# Side-chain preferences of a minibinder against spermine/spermidine acetyltransferase

A phenylalanine at the end of a surface helix distinguished the site examined on spermine/spermidine acetyltransferase from Vibrionaceae. The same helix presented leucine and alanine side chains, with polar and charged residues nearby. Every structure and every effect on binding described here was predicted by computation, and none was measured.

Target sequence: MSLELRKINQHNFYEICQLKVAPHQRNLVDTNALSLAEANFMPCAWFKGVYLENVPIGFILINADPERLSLWRLMIDSSRQNKGYGREAIRLLKSELVKEFCVSELYTSVVPGPDSPIDFYISCGFQRTGEWVEGREIELSVSLVA

Starting minibinder, 84 residues: SKISEKDAIEAFREYVEFTTEEEFEQFLKKNRFTKKERAEGMKKFKKAKKFIKEHPNDKEETEKLLKDTFNYIFKKRMKKRQEQ

In the starting model, the binder's fourth helix lay against that phenylalanine, target Phe41. Its first and second helices met target Leu34, and its N-terminal loop reached target Leu36, Trp46 and Phe47. Each candidate was made by mutating the reference, meaning the best binder so far, and was then compared with it.

## 1. Binder position 11

Mutating alanine 11 to glutamate, in the first helix, had a negative predicted effect. Binder Ala11 had nestled against target Phe13, Ala33 and Ala37, whereas the candidate could not be placed reliably. A longer, charged side chain probably fitted poorly in this close, nonpolar space, and alanine was kept.

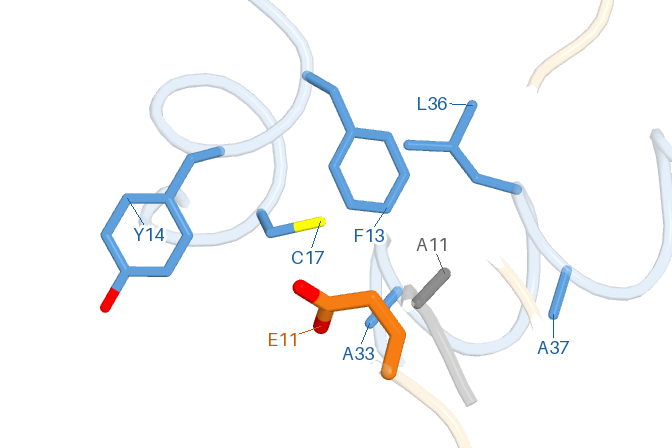
Alanine 11 to glutamate, with the old side chain gray, the new one orange, and target residues including Phe13, Ala33 and Ala37 blue. Only one of the repeated predictions is pictured each time, with dashes for its possible hydrogen bonds; the discussion ignores those that don't recur across predictions.

## 2. Binder position 74

Changing phenylalanine 74 to lysine, in the fourth helix, left predicted binding about the same. Lysine kept the ring's contact with target Phe41, plausibly through its hydrocarbon stem, but no longer touched target Glu38 despite their opposite charges. Elsewhere, contacts with target Leu36 and Glu134 appeared as others with target Gln10 and Phe13 disappeared. The mutation was not carried forward.

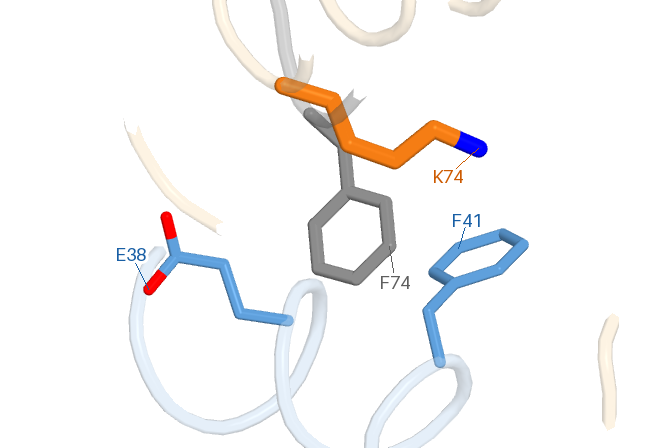
Phenylalanine 74 to lysine beside target Glu38 and Phe41.

## 3. Binder position 4

With serine 4 mutated to asparagine, the candidate was less likely to bind, by the model, and was set aside. This loop serine had only grazed target Asn40, and no dependable arrangement emerged for asparagine. So slight a contact did not explain the result.

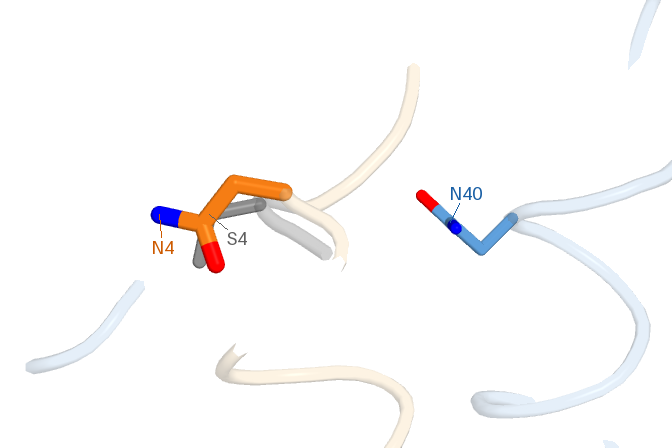
Serine 4 to asparagine near target Asn40.

## 4. Binder positions 2 and 81

Together, lysine 2 to arginine and arginine 81 to histidine had an essentially neutral predicted effect. In the binder's N-terminal loop, Arg2 hydrogen-bonded to the backbone of target Met42 and Pro43, where lysine had merely brushed the surface. In its fourth helix, His81 made no lasting contact, giving up both the packing against target Trp72 and a potentially repulsive approach to target Arg73. These changes may have offset each other, and the reference stayed.

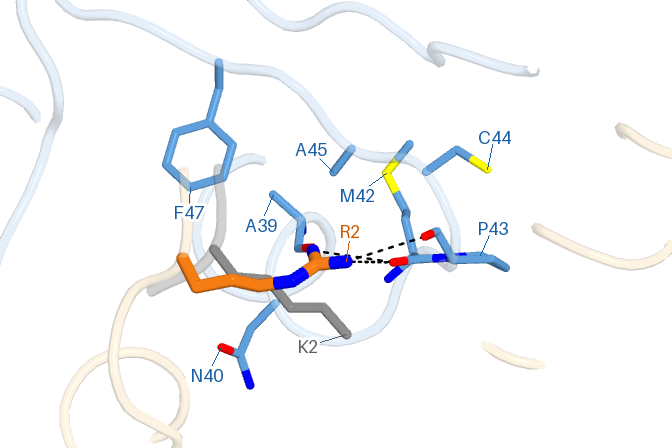
Lysine 2 to arginine with target Asn40, Met42, Pro43 and Phe47.

## 5. Binder positions 10 and 74

A predicted loss followed when glutamate 10 to tyrosine was paired with phenylalanine 74 to aspartate. Binder Glu10, in the first helix, had touched target Phe13 and hydrogen-bonded to target Tyr14, while binder Phe74 had rested on target Glu38 and Phe41. The candidate's placement was uncertain. Aspartate may have been repelled by target Glu38, but neither mutation was tested alone, and neither was kept.

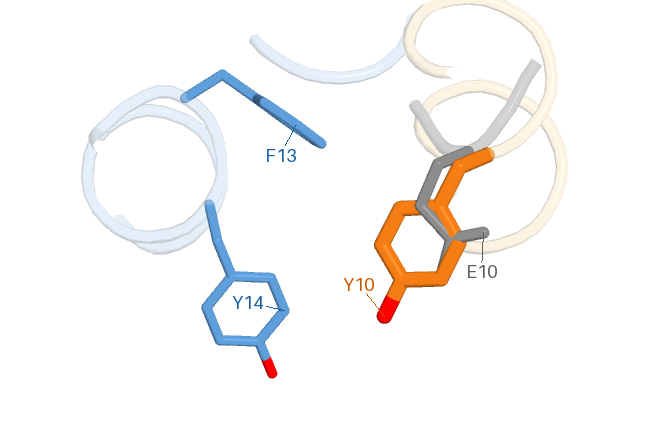
Glutamate 10 to tyrosine beside target Phe13 and Tyr14.

## 6. Binder position 8

The mutation of alanine 8 to tyrosine was expected to reduce affinity and was dropped. The alanine methyl group, on the first helix, had sat directly against target Asn40. No reliable complex was obtained with tyrosine, possibly because its ring needed more room than the facing helices allowed.

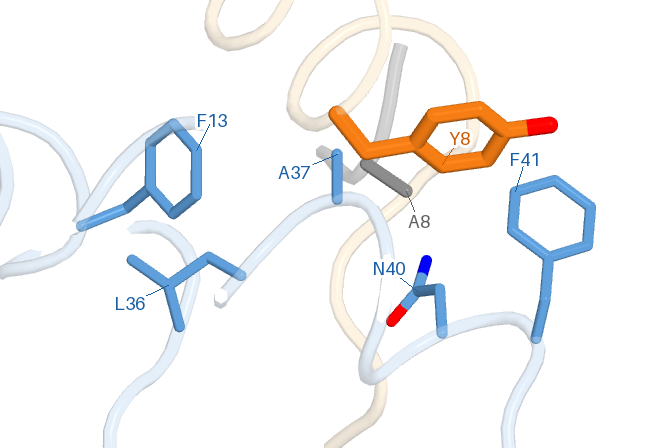
Alanine 8 to tyrosine among target Leu36, Ala37, Asn40 and Phe41.

## 7. Binder position 11

The modelled interaction got weaker on changing alanine 11 to tyrosine. Alanine's fit against target Phe13, Ala33 and Ala37 gave way to an ill-defined complex. Since glutamate had also fared poorly here, size seemed the likeliest shared problem, and alanine remained.

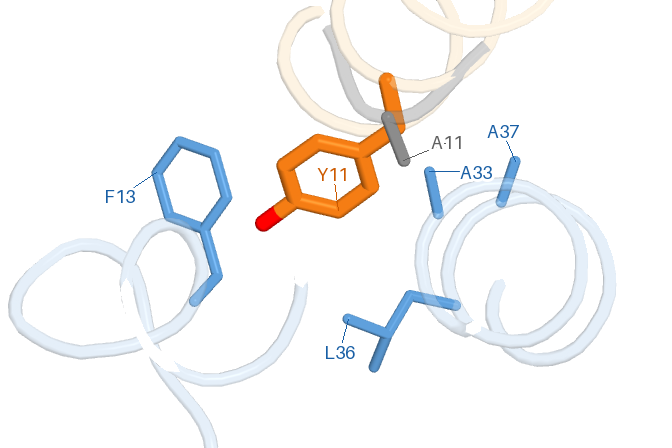
Alanine 11 to tyrosine with target Phe13, Ala33, Leu36 and Ala37.

## 8. Binder positions 3 and 27

Combining isoleucine 3 to leucine with phenylalanine 27 to tryptophan gave a large predicted gain. In the binder's N-terminal loop, Ile3 had touched target Leu36 and Phe47. Leucine, which branches farther from the backbone, lay against target Ile8, Asn9, Phe13 and Leu36, and its backbone hydrogen-bonded to target Asn40. In the second helix, binder Trp27 preserved the packing on target Leu34 and added a hydrogen bond to target Asp30, which an indole can donate and a phenyl ring cannot.

Binder Ser1 and Arg32 also gained hydrogen bonds to the target backbone, although binder Glu10 lost its bond to target Tyr14. The contributions of the two mutations could not be separated, and both entered the new reference.

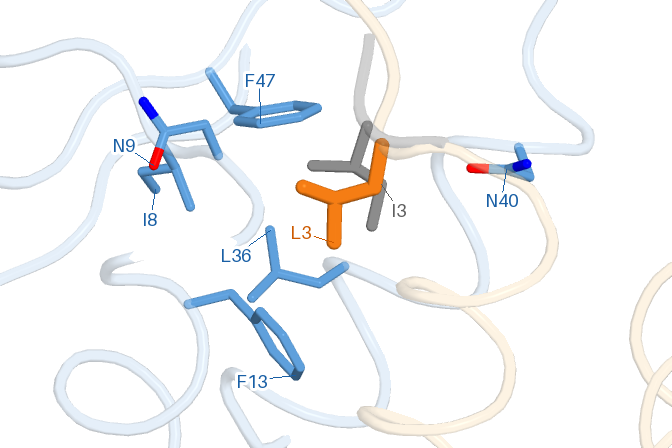
Isoleucine 3 to leucine among target Ile8, Asn9, Phe13, Leu36, Asn40 and Phe47.

## 9. Binder position 3

For leucine 3 to serine, the predicted effect was strongly negative. Leucine had occupied the largely nonpolar patch around target Ile8, Phe13 and Leu36, and the serine candidate found no convincing position. Serine was probably too small and polar to cover that surface, so leucine stayed.

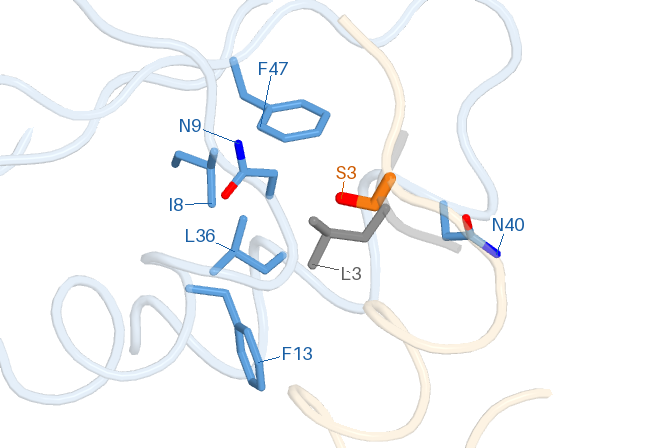
Leucine 3 to serine near target Ile8, Phe13 and Leu36.

## 10. Binder position 3

Mutating leucine 3 to asparagine made the candidate far less likely to bind, by the model, and it was discarded. Leucine's contacts around target Phe13 and Leu36 had no trustworthy counterpart in the new structure. Asparagine resembles leucine in shape but ends in an amide, which suggested that the patch needed nonpolar character as well as bulk.

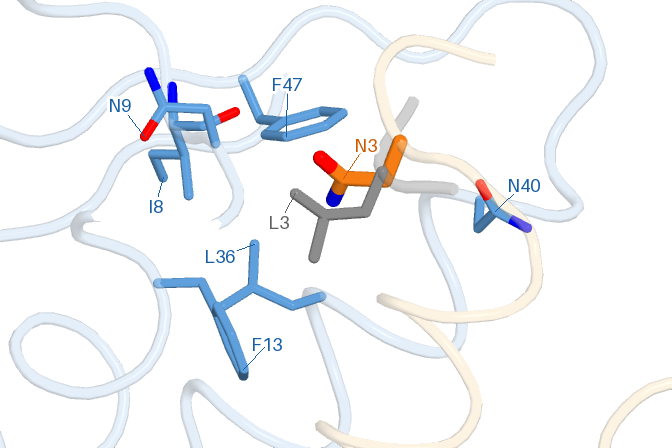
Leucine 3 to asparagine with target Ile8, Phe13, Leu36 and Asn40.

## 11. Binder position 14

Glutamate 14 to tryptophan, in the first helix, produced a predicted loss. Glutamate had touched target Tyr14 and Ala33 and hydrogen-bonded to target Gln18. Tryptophan extended the packing to target Cys17 and Gln18 but lacked that bond, and the binder's N-terminal loop lost its backbone bonds to target Asn40 and Ala45. The broader contact apparently did not compensate, and glutamate was retained.

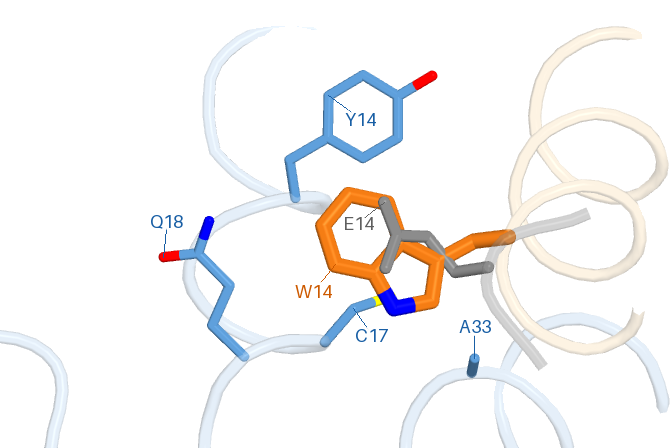
Glutamate 14 to tryptophan beside target Tyr14, Cys17, Gln18 and Ala33.

## 12. Binder position 74

Changing phenylalanine 74 to tyrosine was expected to reduce affinity sharply, and the reference stood. Tyrosine still met target Glu38 and Phe41 and hydrogen-bonded to the latter's backbone, but it lost contact with target Leu34 and Ala37. Hydrogen bonds from binder Ser1, Leu3 and Arg32 also disappeared. Because flexible lysine had been tolerated here in the starting design, polarity alone seemed an unlikely cause. Accommodating a hydroxyl on a rigid ring may instead have shifted the binder.

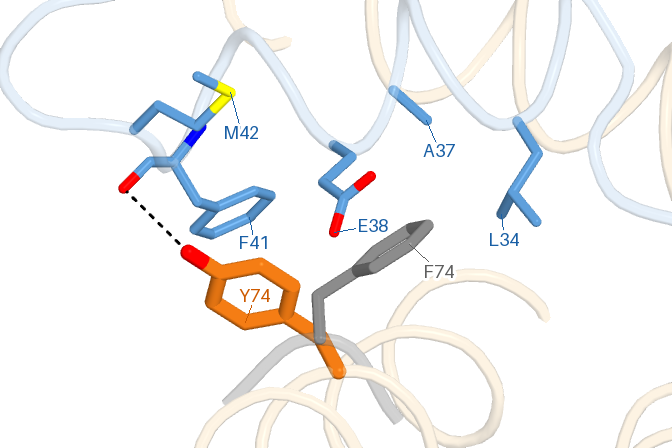
Phenylalanine 74 to tyrosine among target Leu34, Ala37, Glu38 and Phe41.

## 13. Binder position 12

The modelled interaction became much weaker with phenylalanine 12 mutated to proline. The ring had covered target Leu34 and Ala37, whereas proline met target Ala37 and Asn40. Binder Leu3 also lost its hold on target Asn9, Leu36 and Asn40. Besides removing aromatic surface, proline may have distorted the first helix, since it has no backbone amide hydrogen. It was not adopted.

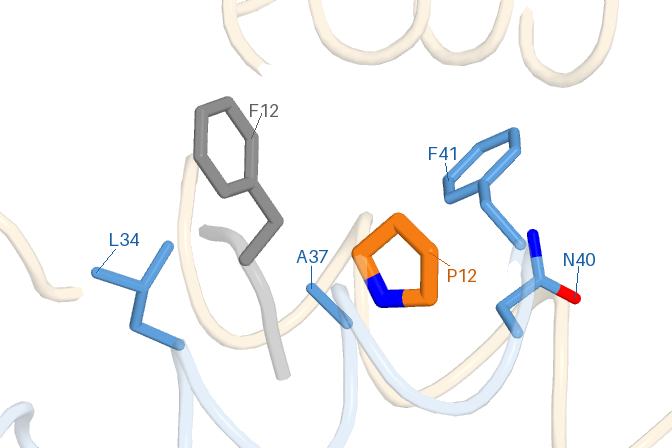
Phenylalanine 12 to proline with target Leu34, Ala37, Asn40 and Phe41.

## 14. Binder positions 12 and 14

Phenylalanine 12 to serine, made with glutamate 14 to aspartate, brought a large predicted loss. Binder Ser12 left target Leu34 and scarcely reached target Ala37, while binder Asp14 kept target Ala33 but lost target Tyr14 and the hydrogen bond to target Gln18. Both first-helix side chains were plausibly too short, although their shares of the effect were unknown. Neither was carried forward.

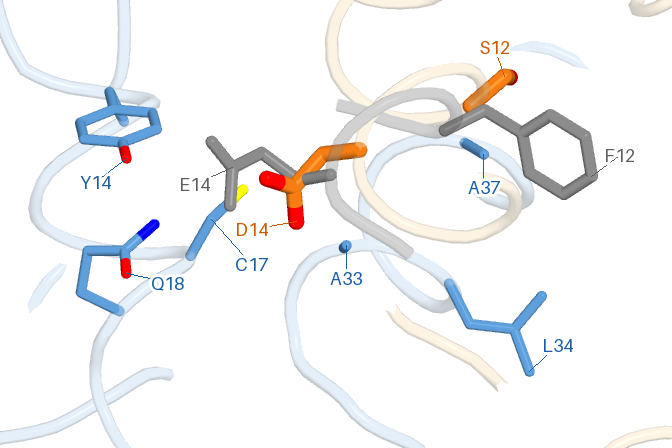
Phenylalanine 12 to serine and glutamate 14 to aspartate near target Gln18, Ala33, Leu34 and Ala37.

## 15. Binder position 3

By the model, leucine 3 to lysine left the candidate much less likely to bind. No credible complex replaced the one in which leucine lay on target Ile8, Phe13 and Leu36. Burying a charge there would probably be costly, in line with the results for serine and asparagine, and leucine was again kept.

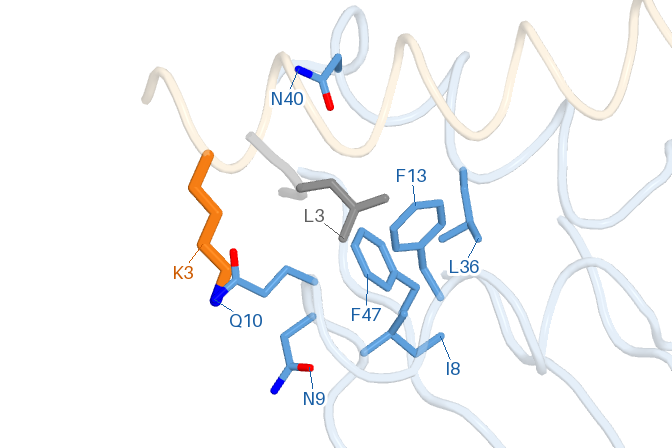
Leucine 3 to lysine, laid onto the earlier design's pose, with target Ile8, Phe13 and Leu36.

## 16. Binder positions 1 and 75

The predicted effect of serine 1 to isoleucine together with lysine 75 to leucine was strongly negative. At the binder's N terminus, Ile1 kept the backbone pairing with target Ala45 but lacked serine's hydrogen bond to the backbone of target Phe47. Binder Leu3 also lost its bond to target Asn40. In the fourth helix, binder Leu75 touched target Phe41, as lysine had. The contacts pointed toward the loop, but neither mutation was isolated, and both were dropped.

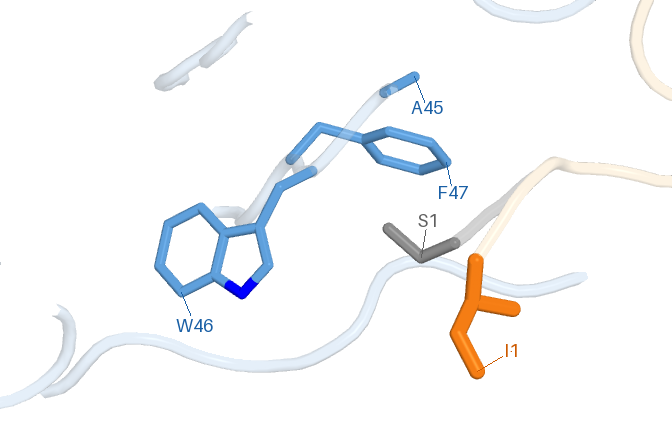
Serine 1 to isoleucine beside target Ala45, Trp46 and Phe47.

## 17. Binder position 77

Arginine 77 to lysine, in the fourth helix, was expected to enhance affinity. Arginine had formed salt bridges with target Asp30 and Glu38. Lysine kept the bridge to target Glu38 and remained near the like-charged target Arg73. Meanwhile, binder Lys30 left the backbone of target Asn27 to pair with target Asp30, and binder Arg81 no longer lay close to target Arg73. Giving each acidic residue its own lysine may have arranged the charges more favorably. This candidate became the reference.

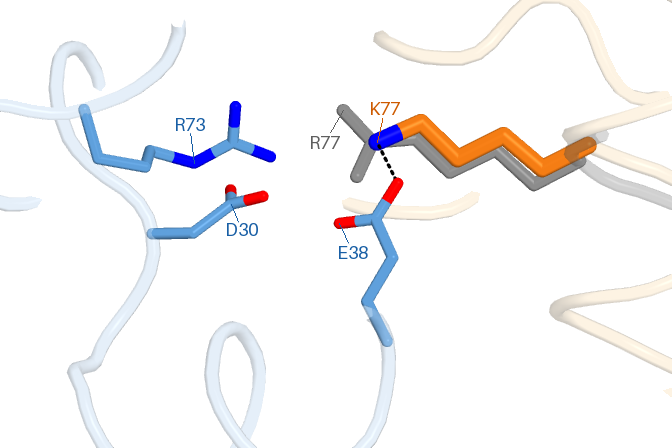
Arginine 77 to lysine with target Asp30, Glu38 and Arg73.

## 18. Binder position 70

The modelled interaction got stronger on mutating phenylalanine 70 to methionine, also in the fourth helix. Both side chains rested on target Phe41, and the only added contact was a distant hydrogen bond from binder Ser1 to the backbone of target Phe47. Flexible methionine may have adapted better to the target ring, but the local contacts did not explain the difference. The mutation was kept.

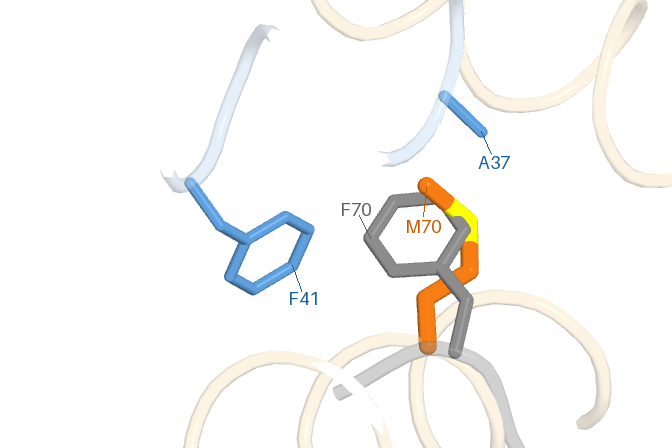
Phenylalanine 70 to methionine beside target Ala37 and Phe41.

## The best-ranked design

Candidate 18 ranked highest, with a large predicted gain over the start. It carried isoleucine 3 to leucine, phenylalanine 27 to tryptophan, phenylalanine 70 to methionine and arginine 77 to lysine, and its interface was modelled with confidence.

Final sequence: SKLSEKDAIEAFREYVEFTTEEEFEQWLKKNRFTKKERAEGMKKFKKAKKFIKEHPNDKEETEKLLKDTMNYIFKKKMKKRQEQ

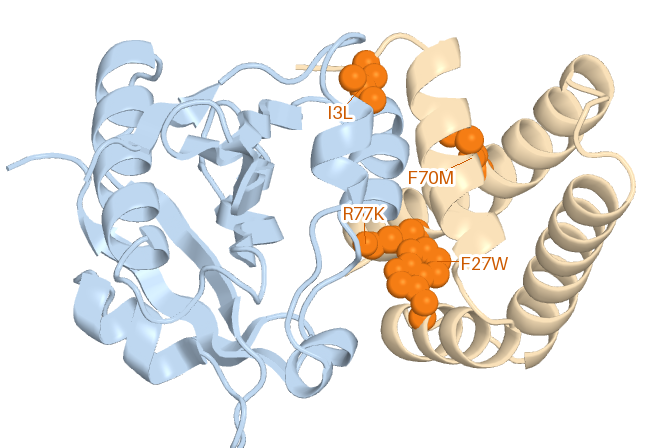
The whole final complex, with the target pale blue, the binder pale orange and the side chains that differ from the start as orange spheres.

## What the predictions favored

The predictions favored closely fitted nonpolar side chains at the center of the interface. On the binder, these were leucine at position 3 against target Ile8, Phe13 and Leu36, phenylalanine at 12 over target Leu34 and Ala37, and methionine at 70 with phenylalanine at 74 around target Phe41. Binder positions 8 and 11 did best as alanine. Tryptophan at 27 combined packing with a hydrogen bond to target Asp30, although it was introduced only alongside leucine at 3.

Around that center, the models preferred polar groups able to reach specific partners: lysine at binder position 77 for target Glu38, glutamate at 14 for target Gln18 and, less certainly, serine at 1 for the backbone of target Phe47.

The predictions argued against polar or charged residues at binder position 3, asparagine at 4, larger side chains at 8 and 11, and proline at 12. They also disfavored tryptophan at 14 and tyrosine at 74, each of which added local contact while hydrogen bonds were lost elsewhere in the interface.